# Reading the variants of a minibinder against a DUF4440 protein

The target is a DUF4440 domain-containing protein from Gammaproteobacteria.

Target sequence: MVLEATLVGLEQALLNQQIRSDAAALQRLLADDFLEFGASGRVWRKMEVIDALLHETFTPRALHDCQVRLLADEVAQVTYTCVGQTPTLRSSIWRRSDDGWQMVFHQGTPTRAERVTT

Starting minibinder sequence: LPPYYSEFTPEQKKEAILEQAKEIAEDMFGPGGFEKASPLNKNLFLIAAENALKYLYADPNVIYN

A model of the two together, with the target as the first chain:
Amino acid sequence: MVLEATLVGLEQALLNQQIRSDAAALQRLLADDFLEFGASGRVWRKMEVIDALLHETFTPRALHDCQVRLLADEVAQVTYTCVGQTPTLRSSIWRRSDDGWQMVFHQGTPTRAERVTT
Amino acid sequence: LPPYYSEFTPEQKKEAILEQAKEIAEDMFGPGGFEKASPLNKNLFLIAAENALKYLYADPNVIYN
């Protein structure tokens, strides 16, 4: 449970307005080889994502059905449904190293089907 | 502790958040990780800790059925 709670806490921190506007915090949480397939279909690397987040107009988001799967001793997957303006399915891969847990991969997938209760 | 985070007193939240933040920091940086962390990293761990507690102590009747 400690690992699950830790990764959920870190994932949600990346959706927090204070963290999303803090370059040092973002650099700490994202791996240098970070890769994102954004919900728009754009591919993002670490520096591009950080720059985009620092210049964004923040909108609040809610997470539903957040789950953590340990894929290996130092590799975990976090999945959830993210709702704000448009619902998306999200998957993140976190890797533990000597510097702690960092996100190495994130993918958003727009959803138009009701994959949860409604 | 109460079964739901929304039922924690302010003092219970403060204590639980600090304890959870230490656990997160130790998981990331080893023993004493929170105490050694910069002010920036301490703030990160405190934010992550509260998120983790809301997850661990979620009231199923409050969060989106």

All structures and binding outcomes here are computational predictions, and none comes from an assay.

## 1. Leu44 to Met and Tyr64 to Asn

The first variant mutates binder Leu44 to Met and Tyr64 to Asn, and predicted binding is reduced. Leu44, in helix 2, rests against target Leu29, while Tyr64, in helix 3, only grazes target Ala62. The variant cannot be placed reliably on the target, and neither mutation can be blamed alone. The starting design remains the baseline.

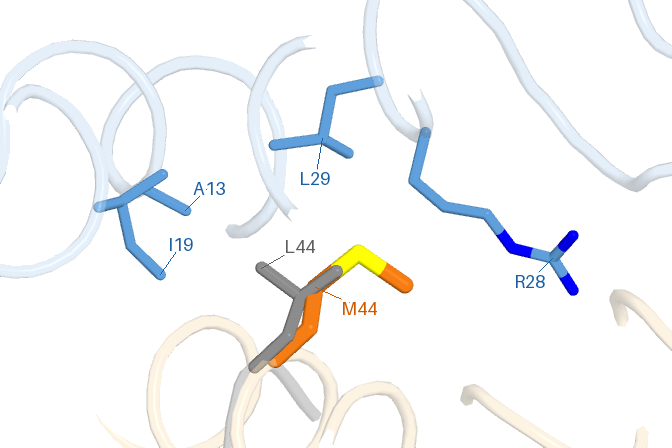
Leu44 to Met, with the old side chain in gray, the new one in orange, and target Ala13, Ile19, Arg28 and Leu29 in blue. Dashes in these pictures mark polar contacts in a single prediction; the text follows the consensus of the predictions, so the two can differ.

## 2. Glu26 to Ala and Asp27 to Glu

Changing Glu26 to Ala and Asp27 to Glu in binder helix 1 greatly improves predicted binding. Position 26 has no lasting target contact before or after. Glu27 keeps the aspartate's backbone hydrogen bond to target Arg96, and also lies against target Leu3 and Thr6 and hydrogen-bonds to Trp101. Binder Met28 gains a backbone hydrogen bond to target Arg96.

Glutamate's extra methylene plausibly supplies the reach, although this variant does not separate the mutations. Both enter the baseline.

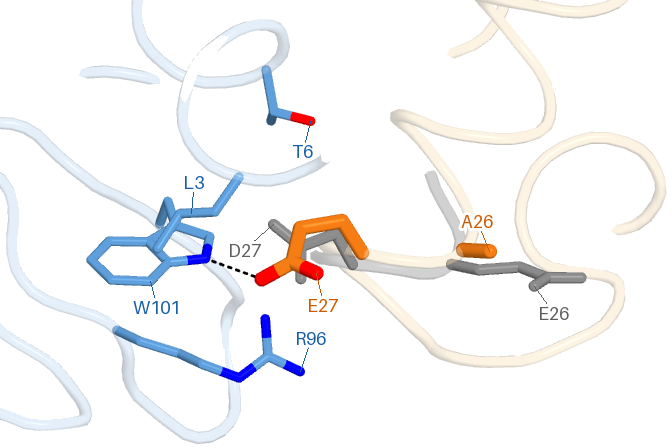
Asp27 to Glu and Glu26 to Ala, with target Leu3, Thr6, Arg96 and Trp101.

## 3. Phe29 to Val

Mutating binder Phe29 to Val, in helix 1, leaves predicted binding essentially unchanged. The ring contacts target Arg28 and Asp99, whereas valine only brushes Arg28, and binder Met28 loses its bond to target Arg96. These contacts seem to matter little. The baseline keeps Phe29.

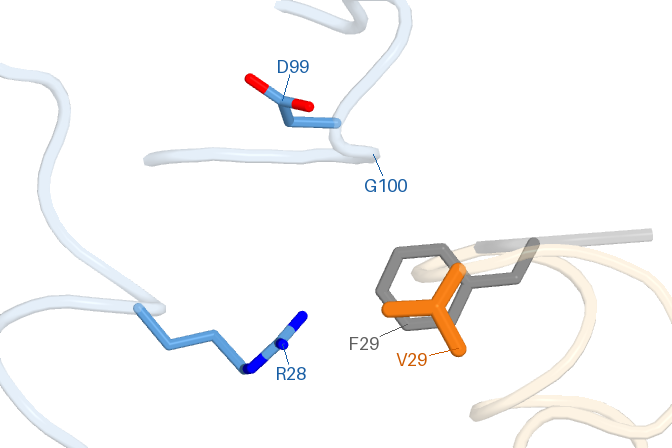
Phe29 to Val, with target Arg28, Asp99 and Gly100.

## 4. Asn43 to Leu

Predicted binding is sharply reduced on mutating Asn43 to Leu in binder helix 2. Asn43 makes only glancing contact with target Gln18, and the variant has no dependable placement. Leucine replaces a polar amide with hydrocarbon, but the contacts do not explain so large an effect. Asn43 stays.

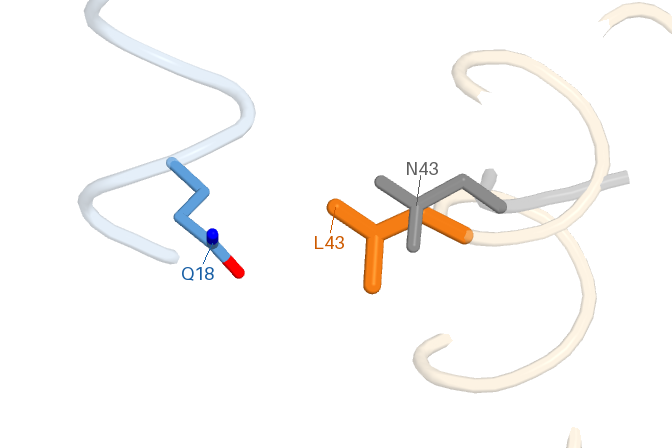
Asn43 to Leu, with target Gln18.

## 5. Ala52 to Asp

This variant takes binder Ala52 to Asp, and predicted binding is greatly reduced. Ala52, in helix 2, sits against target Ala5; with aspartate, the binder's position becomes uncertain. A close fit between alanines probably offers neither room nor a partner for a charged group. Ala52 is retained.

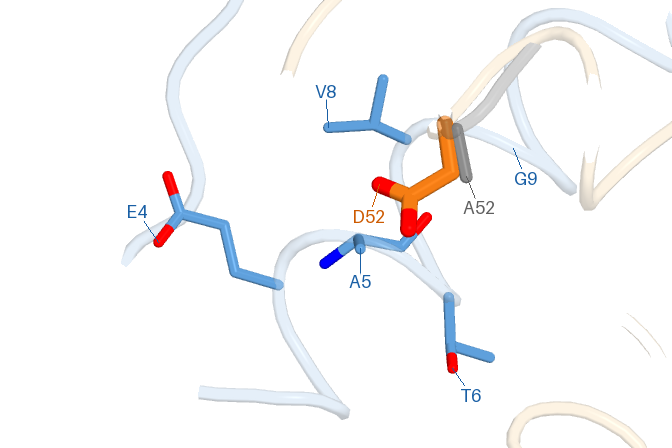
Ala52 to Asp, overlaid on the earlier design's pose, with target Glu4, Ala5, Thr6, Val8 and Gly9.

## 6. Leu40 to Ser

With the mutation of Leu40 to Ser in binder helix 2, predicted binding is much improved. Leucine only skims target Asp22 and Ala24, while serine hydrogen-bonds to Asp22. A polar group likely suits this carboxylate better than a hydrophobic one does. Elsewhere, binder Ile63 gains contact with target Thr118, and binder Met28 loses its bond to target Arg96. Ser40 joins the baseline.

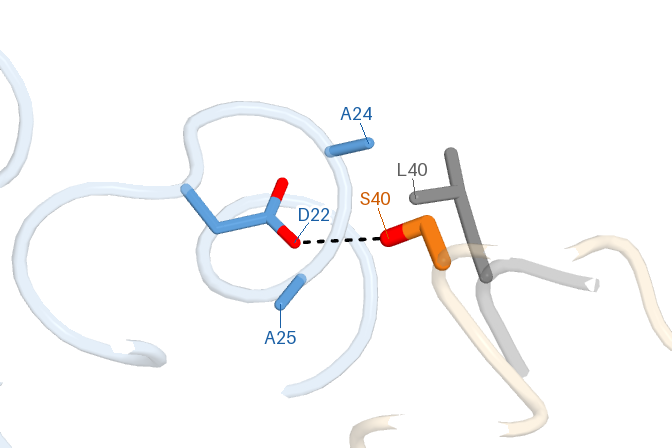
Leu40 to Ser, with target Asp22, Ala24 and Ala25.

## 7. Glu27 to Asp

Returning binder Glu27 to Asp strongly reduces predicted binding. Both residues form a backbone hydrogen bond and a salt bridge with target Arg96. Aspartate, however, loses the contacts with target Leu3, Thr6 and Trp101, including the hydrogen bond to the tryptophan. Binder Ile63 also leaves target Thr118.

Because only position 27 changes and its charge is preserved, side-chain length appears to be what counts. The baseline keeps Glu27.

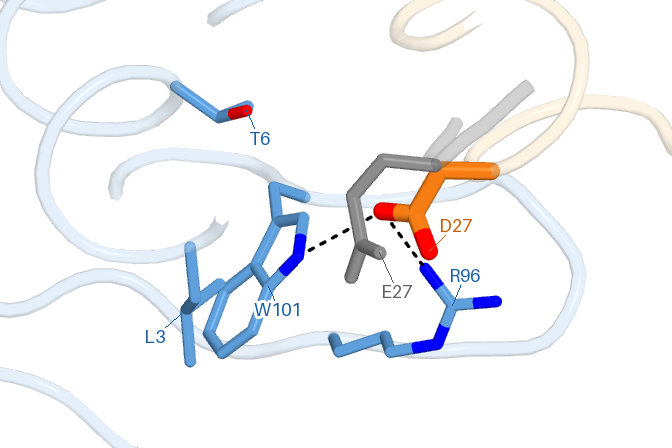
Glu27 to Asp, with target Leu3, Thr6, Arg96 and Trp101.

## 8. Ser40 to Asn

Binder Ser40 to Asn gives about the same predicted binding. Asparagine also hydrogen-bonds to target Asp22, supporting the idea that this site favors a polar partner. The contact between binder Ile63 and target Thr118 disappears at no evident cost, so it is probably incidental. Ser40 stays.

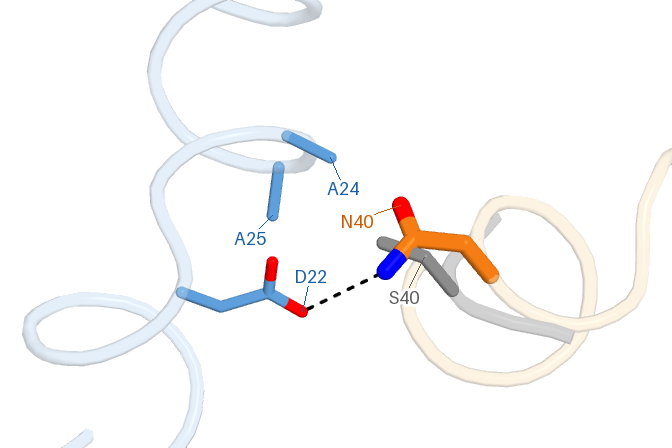
Ser40 to Asn, with target Asp22, Ala24 and Ala25.

## 9. Ala48 to Tyr

Mutating Ala48 to Tyr in binder helix 2 greatly reduces predicted binding. Alanine nestles against target Gly9 and Leu10, where the absence of a glycine side chain lets helices approach closely. Tyrosine instead meets target Gln12 and Ala13, with the binder in a different pose. The ring is presumably too bulky for the original fit, and Ala48 is kept.

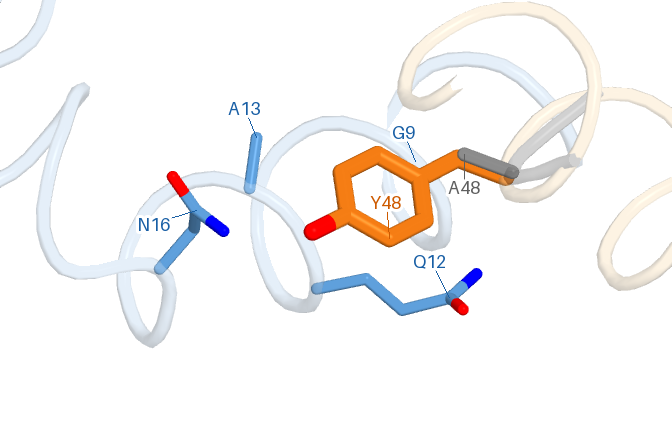
Ala48 to Tyr, with the old binder overlaid on the new pose, beside target Gly9, Gln12, Ala13 and Asn16.

## 10. Asn51 to Lys

Predicted binding falls steeply on changing Asn51 to Lys in binder helix 2. Asparagine contacts target Gly9 and Gln12 and hydrogen-bonds to the Gly9 backbone; lysine keeps only the Gln12 contact. The binder shifts, so that its Ile24 and Glu27 leave target Thr6, and its Gln20 and Glu23 hydrogen-bond there instead. The short amide seems to hold the helices in register as the long lysine cannot. Asn51 remains.

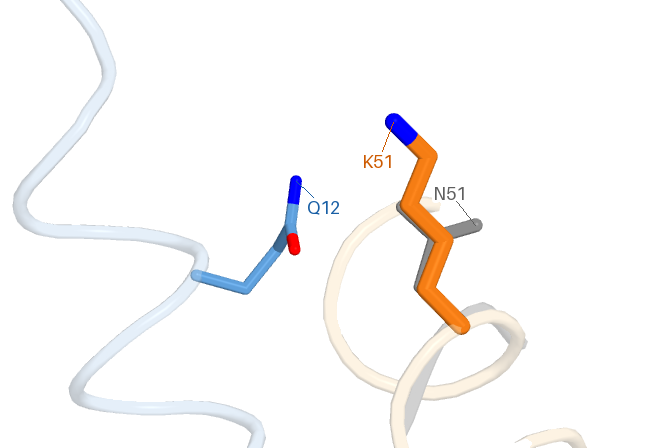
Asn51 to Lys, with the old binder overlaid on the new pose, beside target Gln12.

## 11. Tyr55 to Met

The mutation of Tyr55 to Met, in binder helix 2, leaves predicted binding much reduced. Tyrosine lies against target Glu4 and Val8 and hydrogen-bonds to Glu4. Methionine touches target Ala5 and Val8 but gives up Glu4, and binder Ile63 loses target Thr118. A slim, flexible chain may be a poor substitute for a broad ring bearing a hydrogen-bond donor. The mutation is not carried forward.

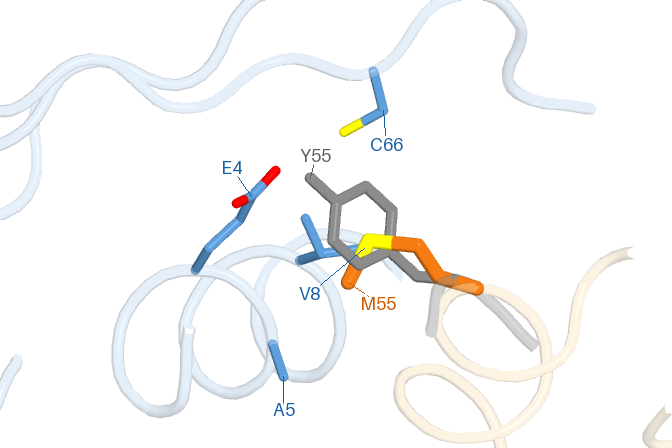
Tyr55 to Met, with target Glu4, Ala5, Val8 and Cys66.

## 12. Ile24 to His

Changing Ile24 to His in binder helix 1 reduces predicted binding. Histidine retains isoleucine's contact with target Thr6 and adds Met1 and Leu10, while binder Gln20 also reaches target Met1. Yet binder Glu27 loses its contacts with target Leu3 and Thr6 and its hydrogen bond to Trp101. The new contacts apparently fail to repay the disturbance to this neighbor. Ile24 stays.

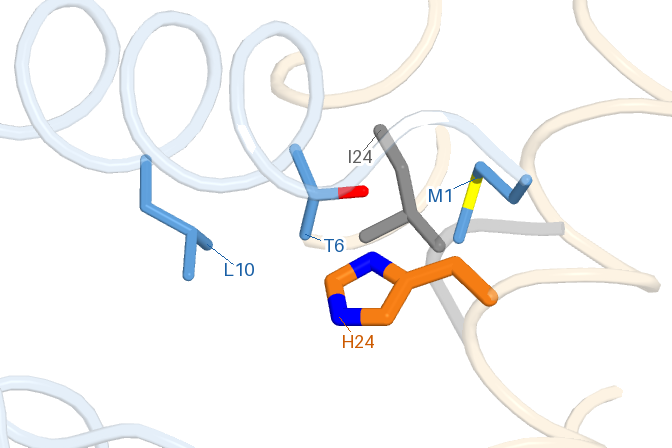
Ile24 to His, with target Met1, Thr6 and Leu10.

## 13. Tyr55 to Trp

This variant takes binder Tyr55 to Trp, and predicted binding is improved. Tryptophan keeps contact with target Glu4 and Val8, extends to Met1 and Ala5, and hydrogen-bonds to the backbone of target Cys66 in place of Glu4. Binder Ile63 loses target Thr118.

Together with the methionine variant, this suggests that the site rewards a large aromatic surface with a donor group, and that the bond to target Glu4 is replaceable. Trp55 enters the baseline.

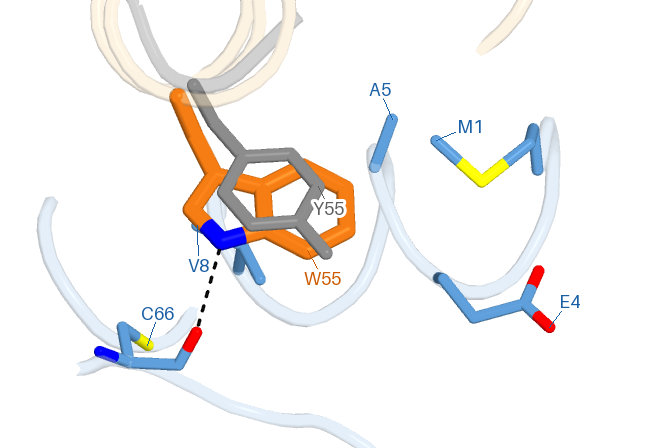
Tyr55 to Trp, with target Met1, Glu4, Ala5, Val8 and Cys66.

## 14. Ala48 to Tyr alongside Trp55

On the new baseline, binder Ala48 to Tyr again sharply reduces predicted binding. Where alanine meets target Gly9 and Leu10, the ring contacts Leu10, Ala13 and Leu29. Helix 1 picks up other contacts, but binder Met28, Ser40 and Leu44 lose their interactions with target Trp101, Asp22 and Ile19, respectively. Bulk here seems to disrupt the wider interface, and Ala48 is retained.

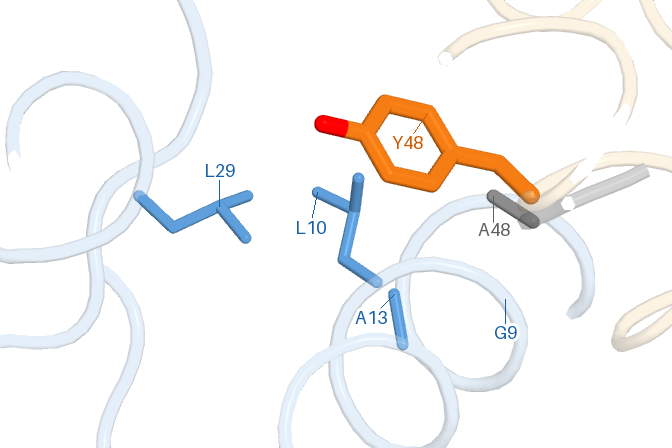
Ala48 to Tyr, with target Gly9, Leu10, Ala13 and Leu29.

## 15. Ile24 to Met and Met28 to Phe

Combining Ile24 to Met with Met28 to Phe in binder helix 1 greatly reduces predicted binding. Position 24 still touches target Thr6, and Phe28 adds target Leu10 and Arg28 to methionine's contacts with Gly100 and Trp101. As in variant 12, binder Glu27 loses target Leu3, Thr6 and the hydrogen bond to Trp101. Crowding is a plausible cause, though either mutation could be responsible. Neither is kept.

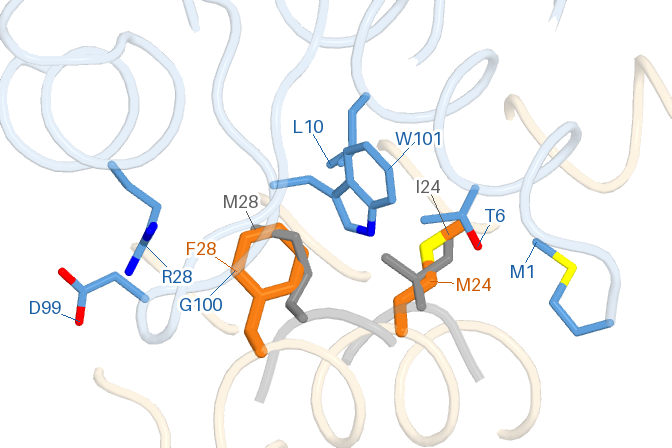
Met28 to Phe and Ile24 to Met, with target residues including Thr6, Leu10, Arg28, Gly100 and Trp101.

## 16. Tyr64 to Pro

Predicted binding is about the same after mutating Tyr64 to Pro in binder helix 3. Tyrosine has no persistent target contact, whereas proline meets the target's His64, and binder Leu44 gains contact with target Leu10. These additions bring no clear benefit, so the baseline keeps Tyr64.

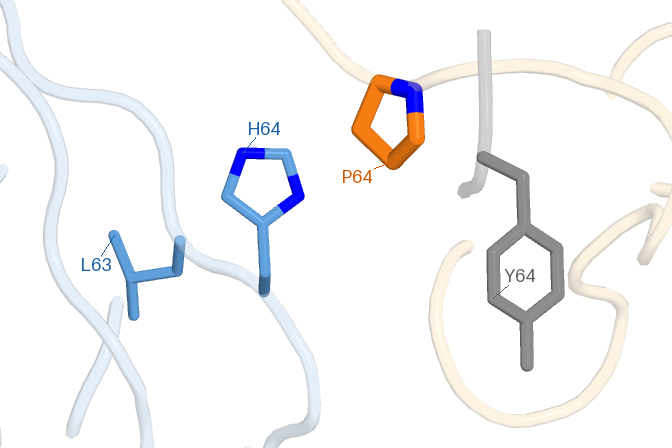
Tyr64 to Pro, with the old binder overlaid on the new pose, beside target Leu63 and His64.

## 17. Ile47 to Thr

Mutating Ile47 to Thr in binder helix 2 strongly reduces predicted binding. Isoleucine fits among target Ala13, Asn16, Gln18 and Ile19, and threonine holds none of them consistently. The binder slides much as in variant 10, pulling its Ile24 and Glu27 off target Thr6. Threonine shares isoleucine's branching but is probably too small and polar for this patch. Ile47 stays.

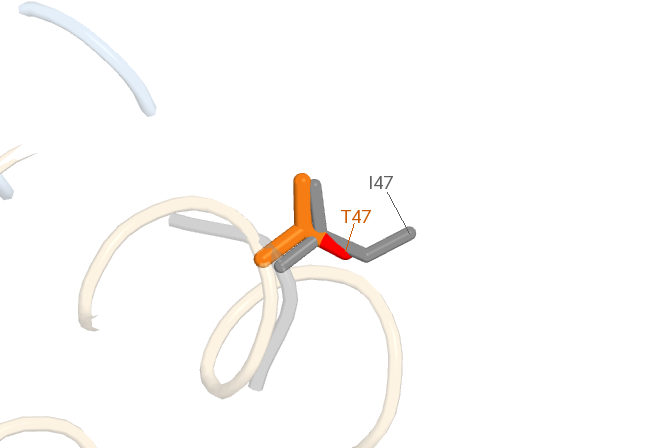
Ile47 to Thr, with the old binder overlaid on the new pose and no target residue near enough to draw.

## 18. Ile47 to Ser

With binder Ile47 to Ser, predicted binding is also greatly reduced. Serine fails to engage the patch around target Ala13 and Ile19, and the binder moves, again separating its Glu27 from target Leu3 and Thr6. Both replacements point to a hydrophobic anchor at this position. The baseline keeps Ile47.

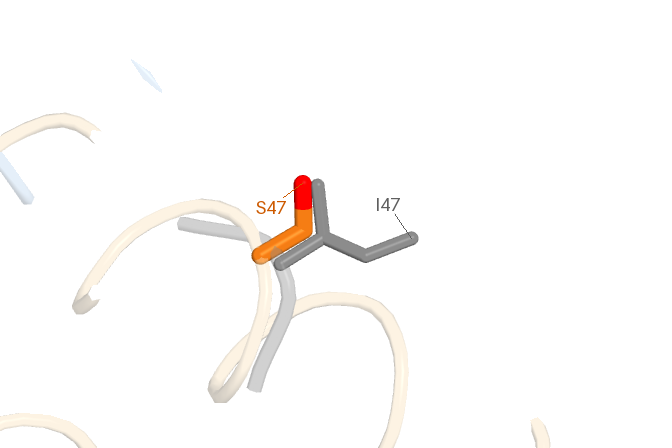
Ile47 to Ser, with the old binder overlaid on the new pose and no target residue near enough to draw.

## 19. Ile63 to Ser

Changing Ile63 to Ser in binder helix 3 leaves predicted binding effectively unchanged. Isoleucine lightly brushes target His64 and Arg115, and serine makes no lasting contact. The position appears peripheral, and Ile63 is retained.

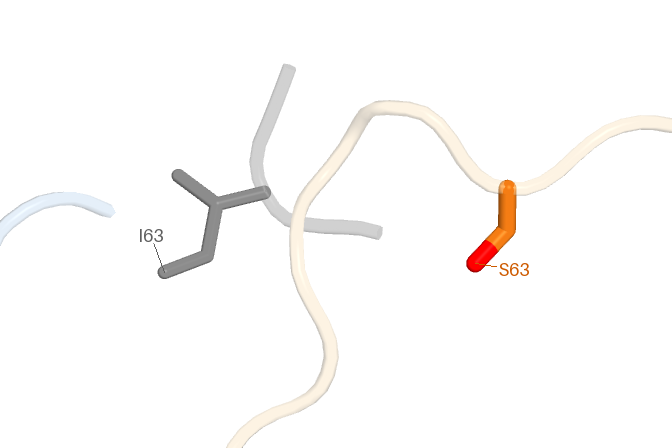
Ile63 to Ser, with the old binder overlaid on the new pose and no target residue near enough to draw.

## What the predictions favor

The best design is variant 13, which carries Ala26, Glu27, Ser40 and Trp55. Its predicted binding is greatly improved over the start, and its interface is modelled with confidence.

Final sequence: LPPYYSEFTPEQKKEAILEQAKEIAAEMFGPGGFEKASPSNKNLFLIAAENALKWLYADPNVIYN

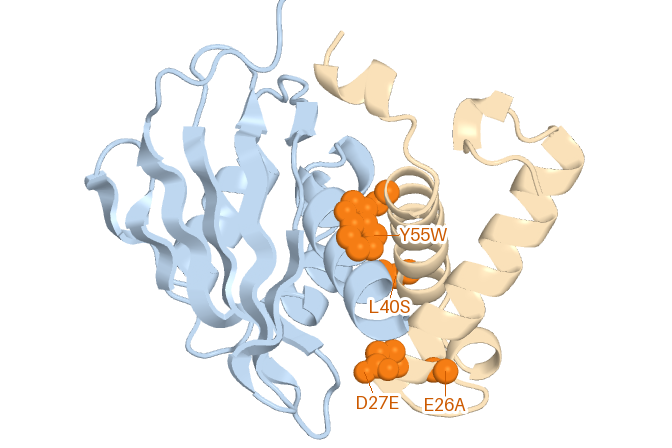
The final complex, with the target in pale blue, the binder in pale orange and side chains that differ from the start as orange spheres.

Along binder helix 2, the predictions favor hydrophobic Ile47 against target Ala13 and Ile19, small alanines at 48 and 52, and Asn51 bonded to the backbone of target Gly9. Binder position 55 does best with a large aromatic, tryptophan ahead of tyrosine, and position 40 with serine or asparagine facing target Asp22. In binder helix 1, they favor glutamate at 27, long enough to reach target Trp101, flanked by Ile24 and Met28. Binder positions 29, 63 and 64 tolerate the single mutations tried.

On the binder, the predictions argue against bulk at 48, aspartate at 52 or 27, lysine at 51, small polar residues at 47, methionine at 55 and leucine at 40 or 43. They also disfavor mutations that add local contacts while dislodging Glu27.